Designing a minibinder for a Streptomyces serine/threonine protein kinase

The target is a Streptomyces serine/threonine protein kinase, possibly just one domain of it.

Target sequence: MPPEGWRRDVKTGSEVHYTSPDAAQELAAKSSLARDDLMDSWQKSEENAQQGQQYRKIRLERTTFRGHPAVVWEYTFTLQGAPWHARLLGFTVEGKSYQINTWYWPDMEAEALQTYEKVRDTFTVL

Starting binder sequence: SDLEILLEFARDQEYLMKASIRHELQKAAGRSRRARRRLRRKLRRQFREVQRESRRRLEEHERQ

Backbone model:
Amino acid sequence: MPPEGWRRDVKTGSEVHYTSPDAAQELAAKSSLARDDLMDSWQKSEENAQQGQQYRKIRLERTTFRGHPAVVWEYTFTLQGAPWHARLLGFTVEGKSYQINTWYWPDMEAEALQTYEKVRDTFTVL
Amino acid sequence: SDLEILLEFARDQEYLMKASIRHELQKAAGRSRRARRRLRRKLRRQFREVQRESRRRLEEHERQ
Repeated sequence: MPPEGWRRDVKTGSEVHYTSPDAAQELAAKSSLARDDLMDSWQKSEENAQQGQQYRKIRLERTTFRGHPAVVWEYTFTLQGAPWHARLLGFTVEGKSYQINTWYWPDMEAEALQTYEKVRDTFTVL
Repeated sequence: SDLEILLEFARDQEYLMKASIRHELQKAAGRSRRARRRLRRKLRRQFREVQRESRRRLEEHERQ
């Protein structure tokens, strides 16, 4: 759970978004049945991100998270004049796909990472 | 599918645009009511443009 005072929006039972009080940070937690390879999916979604403004990839890589297959995608971009830094983590546990994603304005990076790491490290797969 | 991937991307982008609008309006809290109203109208116009583009791209994928 993010800190108190964050706005919470449940899109479905499997997708929740949180917005910080100053709205310079966004966080999402998602789950679904694993259908496609996440790396392939995010490589295709990179094409969508590239159609935006000032897309710059930092990394898009396979990794592990808690011993499970995972993918990290980190990039920056501009959306209607607003600078955003994205850090996406997806991983698969027992046939289910999970994502723990954050986006933040670059001048909020230290605070955003502190929050993200706490949410990531306390996330419970049910 | 490519459509499901685009839908997810577009949904995240909408959340980010809404957040940007809130952040800009909060930063303008010390300005006059007239200035804040003008900024709100500008930002809402930009948000509608983003939504329109997302819908266009989704419609293109539905035809494929």

All structures and effects on binding described here are computer predictions, not measurements.

1. The binder's His23 hydrogen-bonds to the backbone of the target's Asp22 and lies against Ala23, Ala24 and Trp105. What does His23Arg do? Prediction: The change is predicted to boost binding, and this mutant becomes the current lead. Arginine keeps those contacts and adds a salt bridge to the target's Asp22, so a long, positive side chain probably suits this acidic spot.

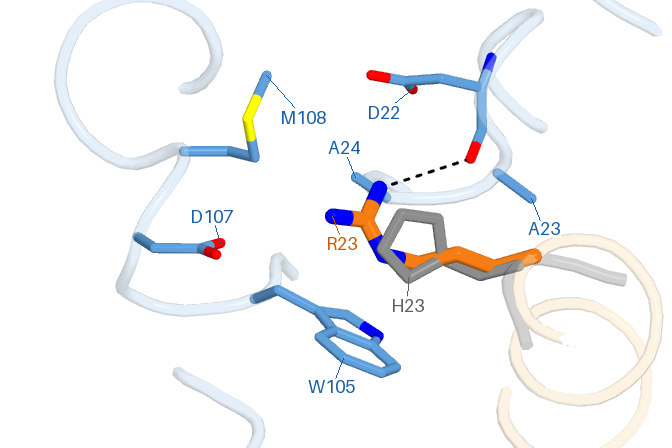
His23Arg beside the target's Asp22, Ala23, Ala24 and Trp105, with the old side chain gray, the new one orange and target residues blue. Only one of the repeated predictions is pictured each time, with dashes for its possible hydrogen bonds; the text counts only contacts that most of the models share.

2. The binder's Tyr15 hydrogen-bonds to the target's Asp9 and rests against Asp9 and His17. How does Tyr15Arg fare? Prediction: It comes out far behind the current lead, with no reliable binding pose. Arginine could in principle pair with aspartate, and there are no trustworthy contacts to explain the drop.

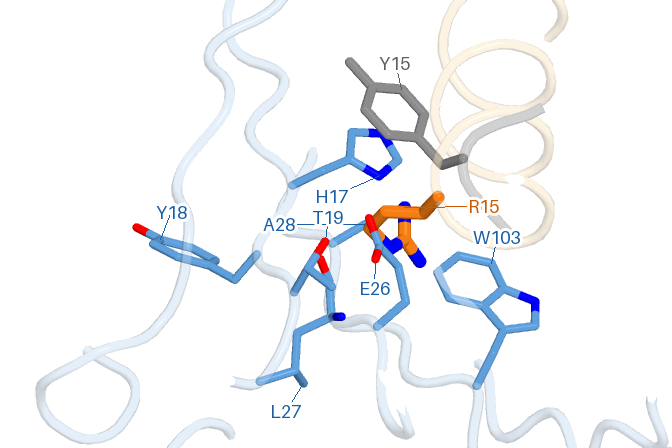
Tyr15Arg laid onto the earlier pose, near the target's His17, Thr19 and Glu26.

3. The binder's Leu7 makes no lasting contact with the target. Does Leu7Glu matter? Prediction: Binding is expected to stay about the same, so the change is not kept. Glutamate also stays clear of the target, which probably explains the indifference.

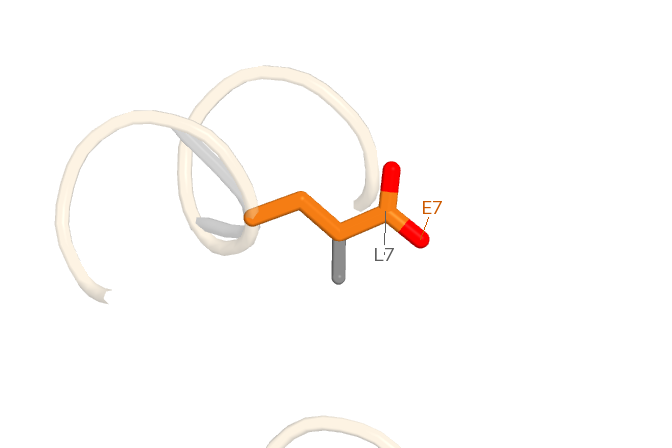
Leu7Glu, with no target residue near enough to draw.

4. The binder's Glu24 only grazes the target's Trp105. What comes of Glu24Leu? Prediction: The mutant comes out level with the current lead, which stays. Leucine settles against the tryptophan, as a hydrophobic side chain can, but contacts elsewhere are both gained and lost and may cancel out.

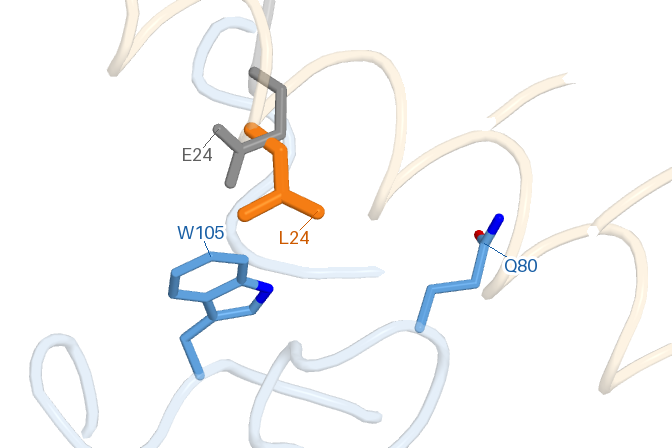
Leu24 in place of Glu24, near the target's Gln80 and Trp105.

5. The binder's Tyr15 touches the target's Asp9 and His17, while its Arg52 has no regular partner. What if Tyr15Arg is paired with Arg52Ala? Prediction: The pair is predicted to diminish binding greatly. No dependable pose emerges, just as with Tyr15Arg alone, so trimming position 52 offers no rescue.

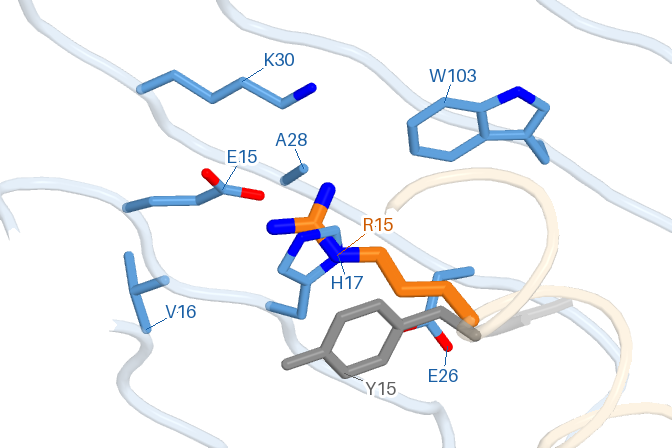
Tyr15Arg from this pair, laid onto the earlier pose near the target's Glu15, His17 and Glu26.

6. The binder's Ala19 sits against the target's Trp84. How does Ala19Leu compare? Prediction: It falls far behind. Leucine reaches the target's Thr19, Ala23 and Glu26 as well as Trp84, but the binder's Arg23 loses its salt bridge to the target's Asp22. The extra bulk probably disturbs a close fit, so touching more of the target need not help.

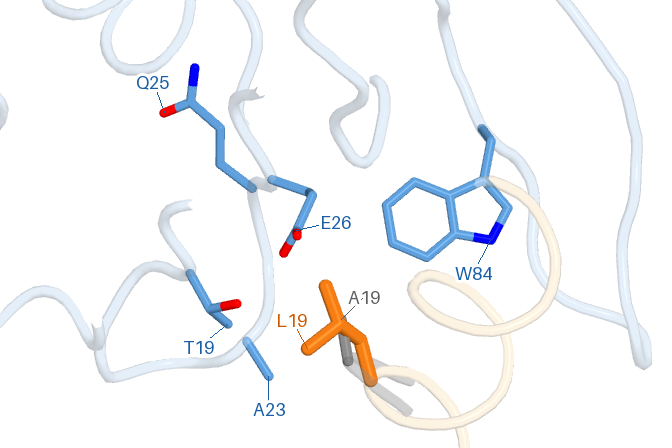
Ala19Leu among the target's Thr19, Ala23, Glu26 and Trp84.

7. The binder's Arg22 touches the target's Ala23 and the like-charged Arg7, and its Tyr15 meets the target's Asp9 and His17. What do Tyr15Arg and Arg22Lys do together? Prediction: Modelled binding is greatly diminished, and the pose is uncertain. Since Tyr15Arg does this by itself, the result says little about the lysine.

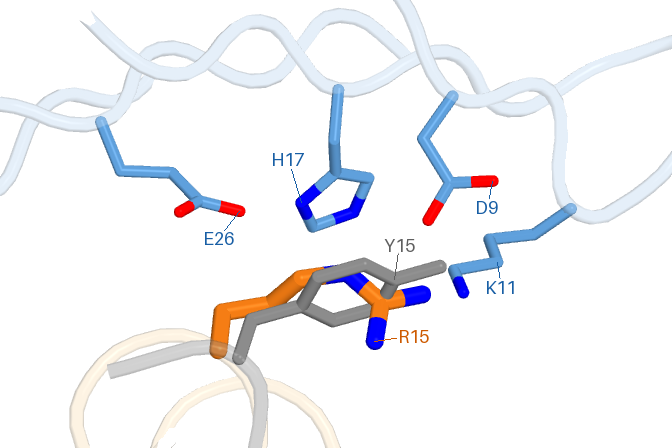
Tyr15Arg from this pair, with the target's Asp9, Lys11, His17 and Glu26.

8. Arg57, on the binder's second helix, lies along the target's Gln51 and hydrogen-bonds to it. What follows from Arg57Glu? Prediction: The mutant comes out behind. Glutamate makes no lasting contact, perhaps because it is shorter and offers less hydrocarbon surface to lay against the target's helix.

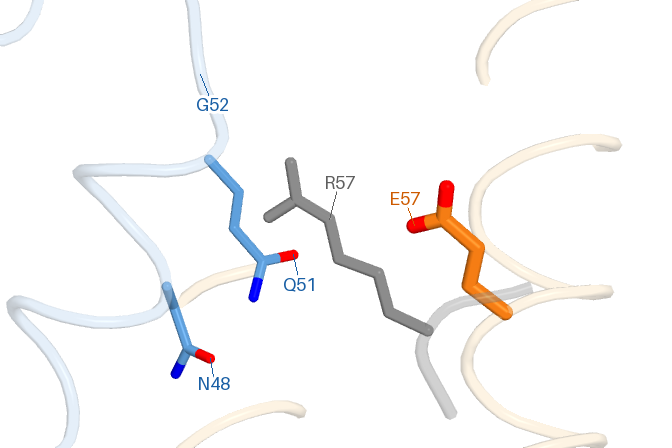
Arg57Glu near the target's Asn48, Gln51 and Gly52.

9. The binder's Asp12 forms a salt bridge with the target's Lys30 and touches Trp103, close to the like-charged Glu15. The binder's Leu16 nestles among the target's Glu26, Phe77, Trp84 and Trp103. How do Asp12Lys and Leu16Phe fare? Prediction: Together they are predicted to diminish binding sharply, leaving no credible pose. Lysine may repel the target's Lys30 and phenylalanine may crowd the aromatic pocket, but this mutant cannot separate the two.

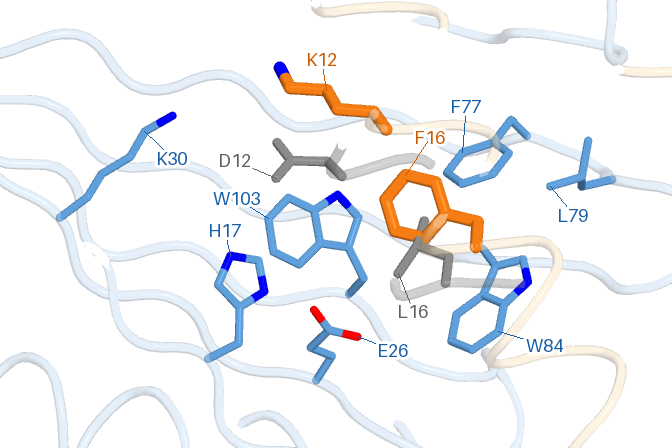
Leu16Phe and Asp12Lys, with the target's Lys30, Phe77, Trp84 and Trp103.

10. Return to the binder's Ala19, next to the target's Trp84. What about Ala19Glu? Prediction: It comes out far behind, and the binder finds no convincing pose. Both leucine and glutamate do badly here, suggesting that space is limited. A negative charge near the target's Glu26 may add to the trouble.

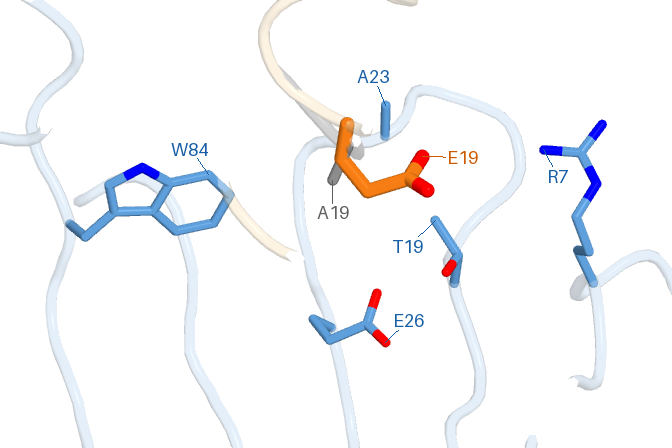
Ala19Glu near the target's Ala23, Glu26 and Trp84.

11. The binder's Met17 leans on the target's Leu79 and Gln80. What is the effect of Met17Tyr? Prediction: The change is predicted to diminish binding. Tyrosine keeps the contact with Gln80 but loses Leu79, and the binder's Gln46 also parts from the target's Gln80. Flexible methionine probably follows this surface better than a rigid ring.

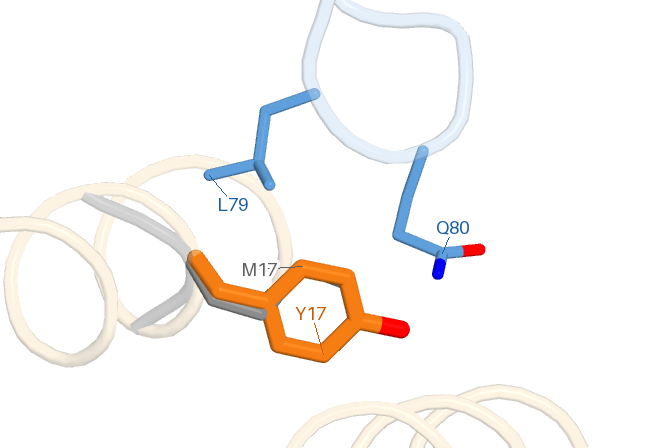
Met17Tyr beside the target's Leu79 and Gln80.

12. The binder's Asp12 pairs with the target's Lys30 and touches Trp103. Its Arg23 pairs with the target's Asp22 and meets Ala23, Ala24 and Trp105. Where do Asp12Ser and Arg23Phe leave the design? Prediction: They leave it behind the current lead. The binder shifts, with Ser12 still touching the target's Trp103 and Phe23 lying against Pro21, Asp22 and Ala23. Both salt bridges are gone, a plausible cause, though neither change is tested alone.

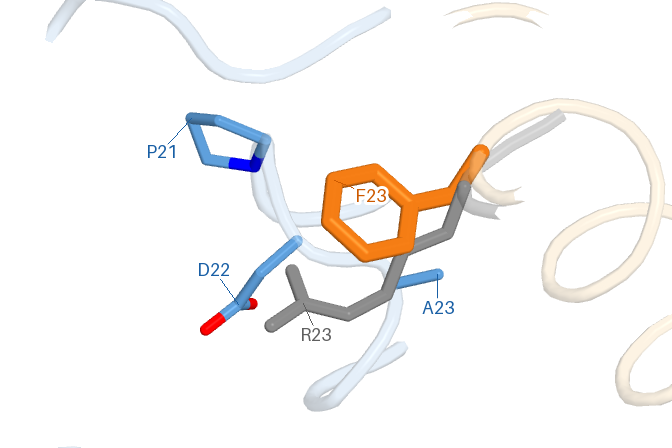
Arg23Phe with the old binder laid onto the new pose, near the target's Pro21, Asp22 and Ala23.

13. The binder's Asp12 bridges to the target's Lys30 beside Trp103, and its Glu24 brushes the target's Trp105. What happens with Asp12Lys and Glu24Leu? Prediction: The mutant trails far behind. Lys12 touches Trp103 and Leu24 touches Trp105, but the bridge is lost, as is the hydrogen bond from the binder's Glu8 to the target's Gln99. Glu24Leu alone was neutral, so the charge reversal next to Lys30 is the likely cause.

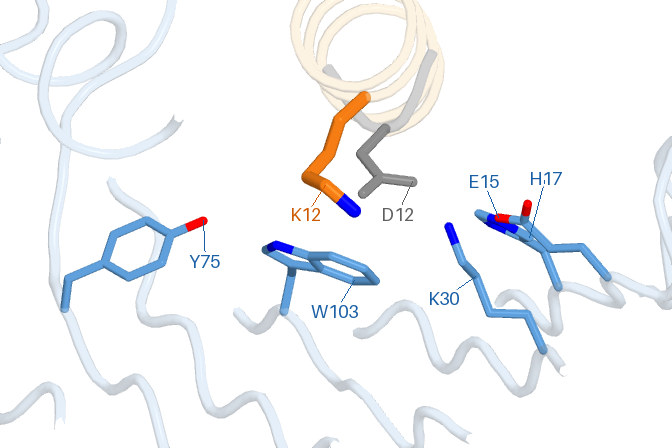
Asp12Lys near the target's Glu15, Lys30 and Trp103.

14. The binder's Tyr15 contacts the target's Asp9 and His17, and its Arg57 hydrogen-bonds to the target's Gln51. What do Tyr15Arg and Arg57Met yield? Prediction: The pair comes out ahead and becomes the current lead. Arg15 forms a salt bridge with the target's Asp9 and touches His17, despite the positive Lys11 nearby. Met57 lies against the target's Asn48 and Gln51, and the binder's Arg23 swaps the target's Asp22 for Asp107. Methionine's long, nonpolar chain may steady the second helix, but it is never tested alone, and the contacts do not explain why Arg15 is tolerated only in this pairing.

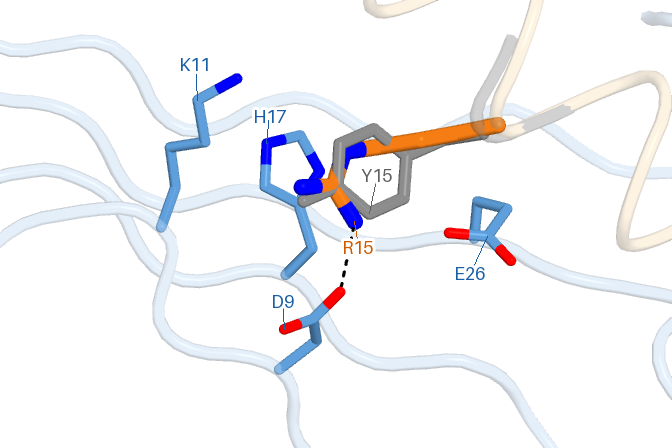
Tyr15Arg from this pair, among the target's Asp9, Lys11, His17 and Glu26.

15. The binder's Leu6 touches the target's Asn48, and its Phe9 covers the target's Asn48 and Ala49. How do Leu6Ile and Phe9Leu compare? Prediction: They are predicted to diminish binding greatly, and no pose can be trusted. Both keep their hydrophobic character, so shape may matter here: isoleucine branches nearer the backbone, and leucine lacks the broad ring. Either change could be responsible.

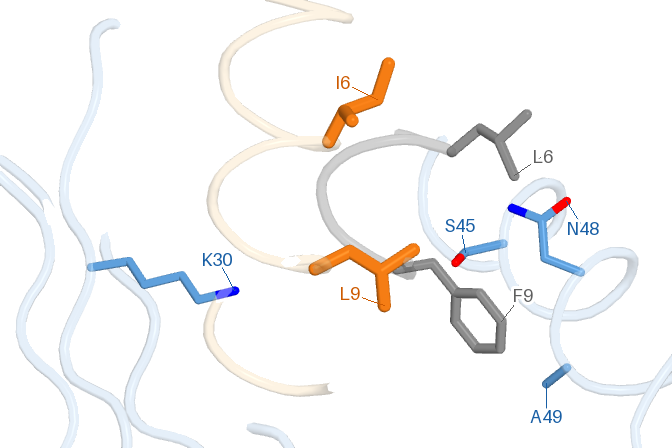
Phe9Leu and Leu6Ile laid onto the earlier pose, near the target's Ser45, Asn48 and Ala49.

16. The binder's Glu4 forms a salt bridge with the target's Arg35, and its Arg15 forms one with the target's Asp9. What results from Glu4Phe and Arg15Val? Prediction: This mutant lands far behind, without a dependable pose. Neither new side chain can form a salt bridge, and valine is also a poor helix former, but their separate costs are unknown.

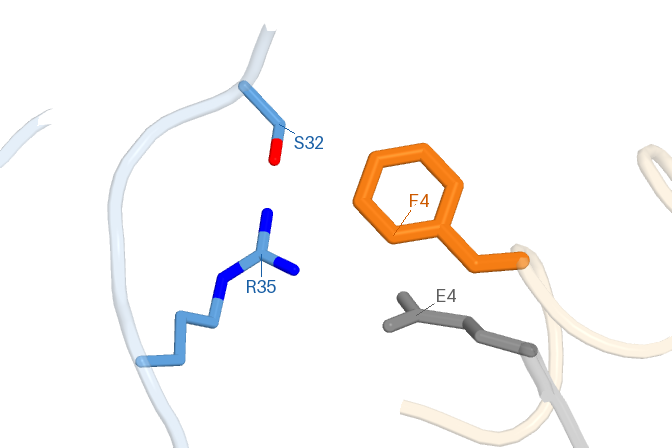
Glu4Phe laid onto the earlier pose, near the target's Ser32 and Arg35.

17. The binder's Leu6 rests against the target's Asn48, while its Glu24 skims the target's Trp105. What about Leu6Gly with Glu24Gln? Prediction: Expected binding is diminished. Gln24 meets the target's Trp105 and hydrogen-bonds to the backbone of Gln80, but Gly6 hardly reaches Asn48, and the binder's Ser20 loses its hydrogen bond to the target's Trp84. Glycine's missing side chain and tendency to loosen helices may outweigh the new contacts, though the changes are not separated.

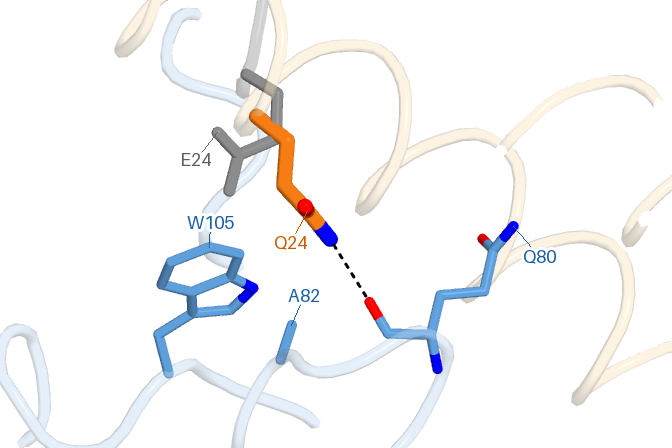
Glu24Gln near the target's Gln80, Ala82 and Trp105.

18. The binder's Ala10 has no regular contact with the target, and its Arg22 touches the target's Ala23 and the like-charged Arg7. What do Ala10Leu and Arg22Lys bring? Prediction: They are predicted to boost binding, and the mutant becomes the current lead. Lys22 keeps the contact with Ala23 and no longer sits against Arg7, which may ease repulsion. Leu10 stays off the target, so any contribution it makes is probably indirect. Neither can be credited alone.

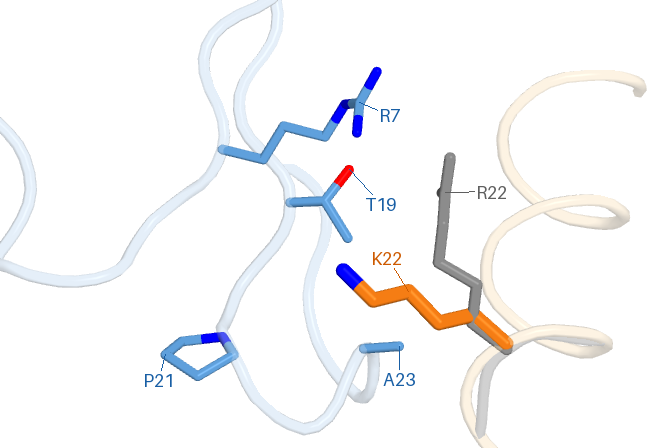
Arg22Lys near the target's Arg7, Pro21 and Ala23.

This last lead is the best design overall. It carries Ala10Leu, Tyr15Arg, Arg22Lys, His23Arg and Arg57Met, and comes out far ahead of the starting binder, with a confidently predicted interface.

Final binder sequence: SDLEILLEFLRDQERLMKASIKRELQKAAGRSRRARRRLRRKLRRQFREVQRESRRMLEEHERQ

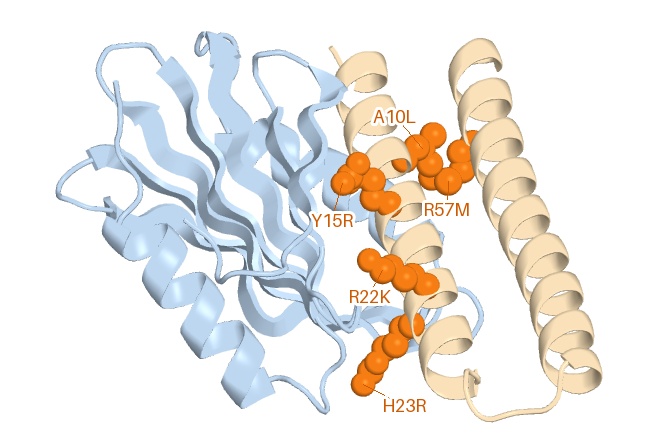
The whole final complex, with the target pale blue, the binder pale orange and side chains that differ from the start as orange spheres.

The predictions favor a binder whose first helix carries most of the interface with closely fitting side chains. The binder's Leu16 sits among the target's Phe77, Trp84 and Trp103, with small Ala19 and hydrogen-bonding Ser20 against Trp84 and flexible Met17 against Leu79 and Gln80. Its Ile5, Leu6 and Phe9 cover the target's helix from Ser41 to Ala49, joined by Met57 at the target's Asn48 and Gln51.

Around these contacts, the predictions favor matched charges: the binder's Glu8 and Asp12 facing the target's Lys30, and its Arg23 reaching the target's Asp22 or Asp107. The binder's Arg15, which pairs with the target's Glu26 in the final model, is favored only alongside Met57, and Lys22 only alongside Leu10. Binder positions 7 and 24 appear more forgiving.

The predictions argue against a positive charge at binder position 12, larger side chains at 19, tyrosine at 17 and glutamate at 57. They also advise caution in replacing the binder's Leu6, Phe9 or Leu16, although those changes were only tried in pairs.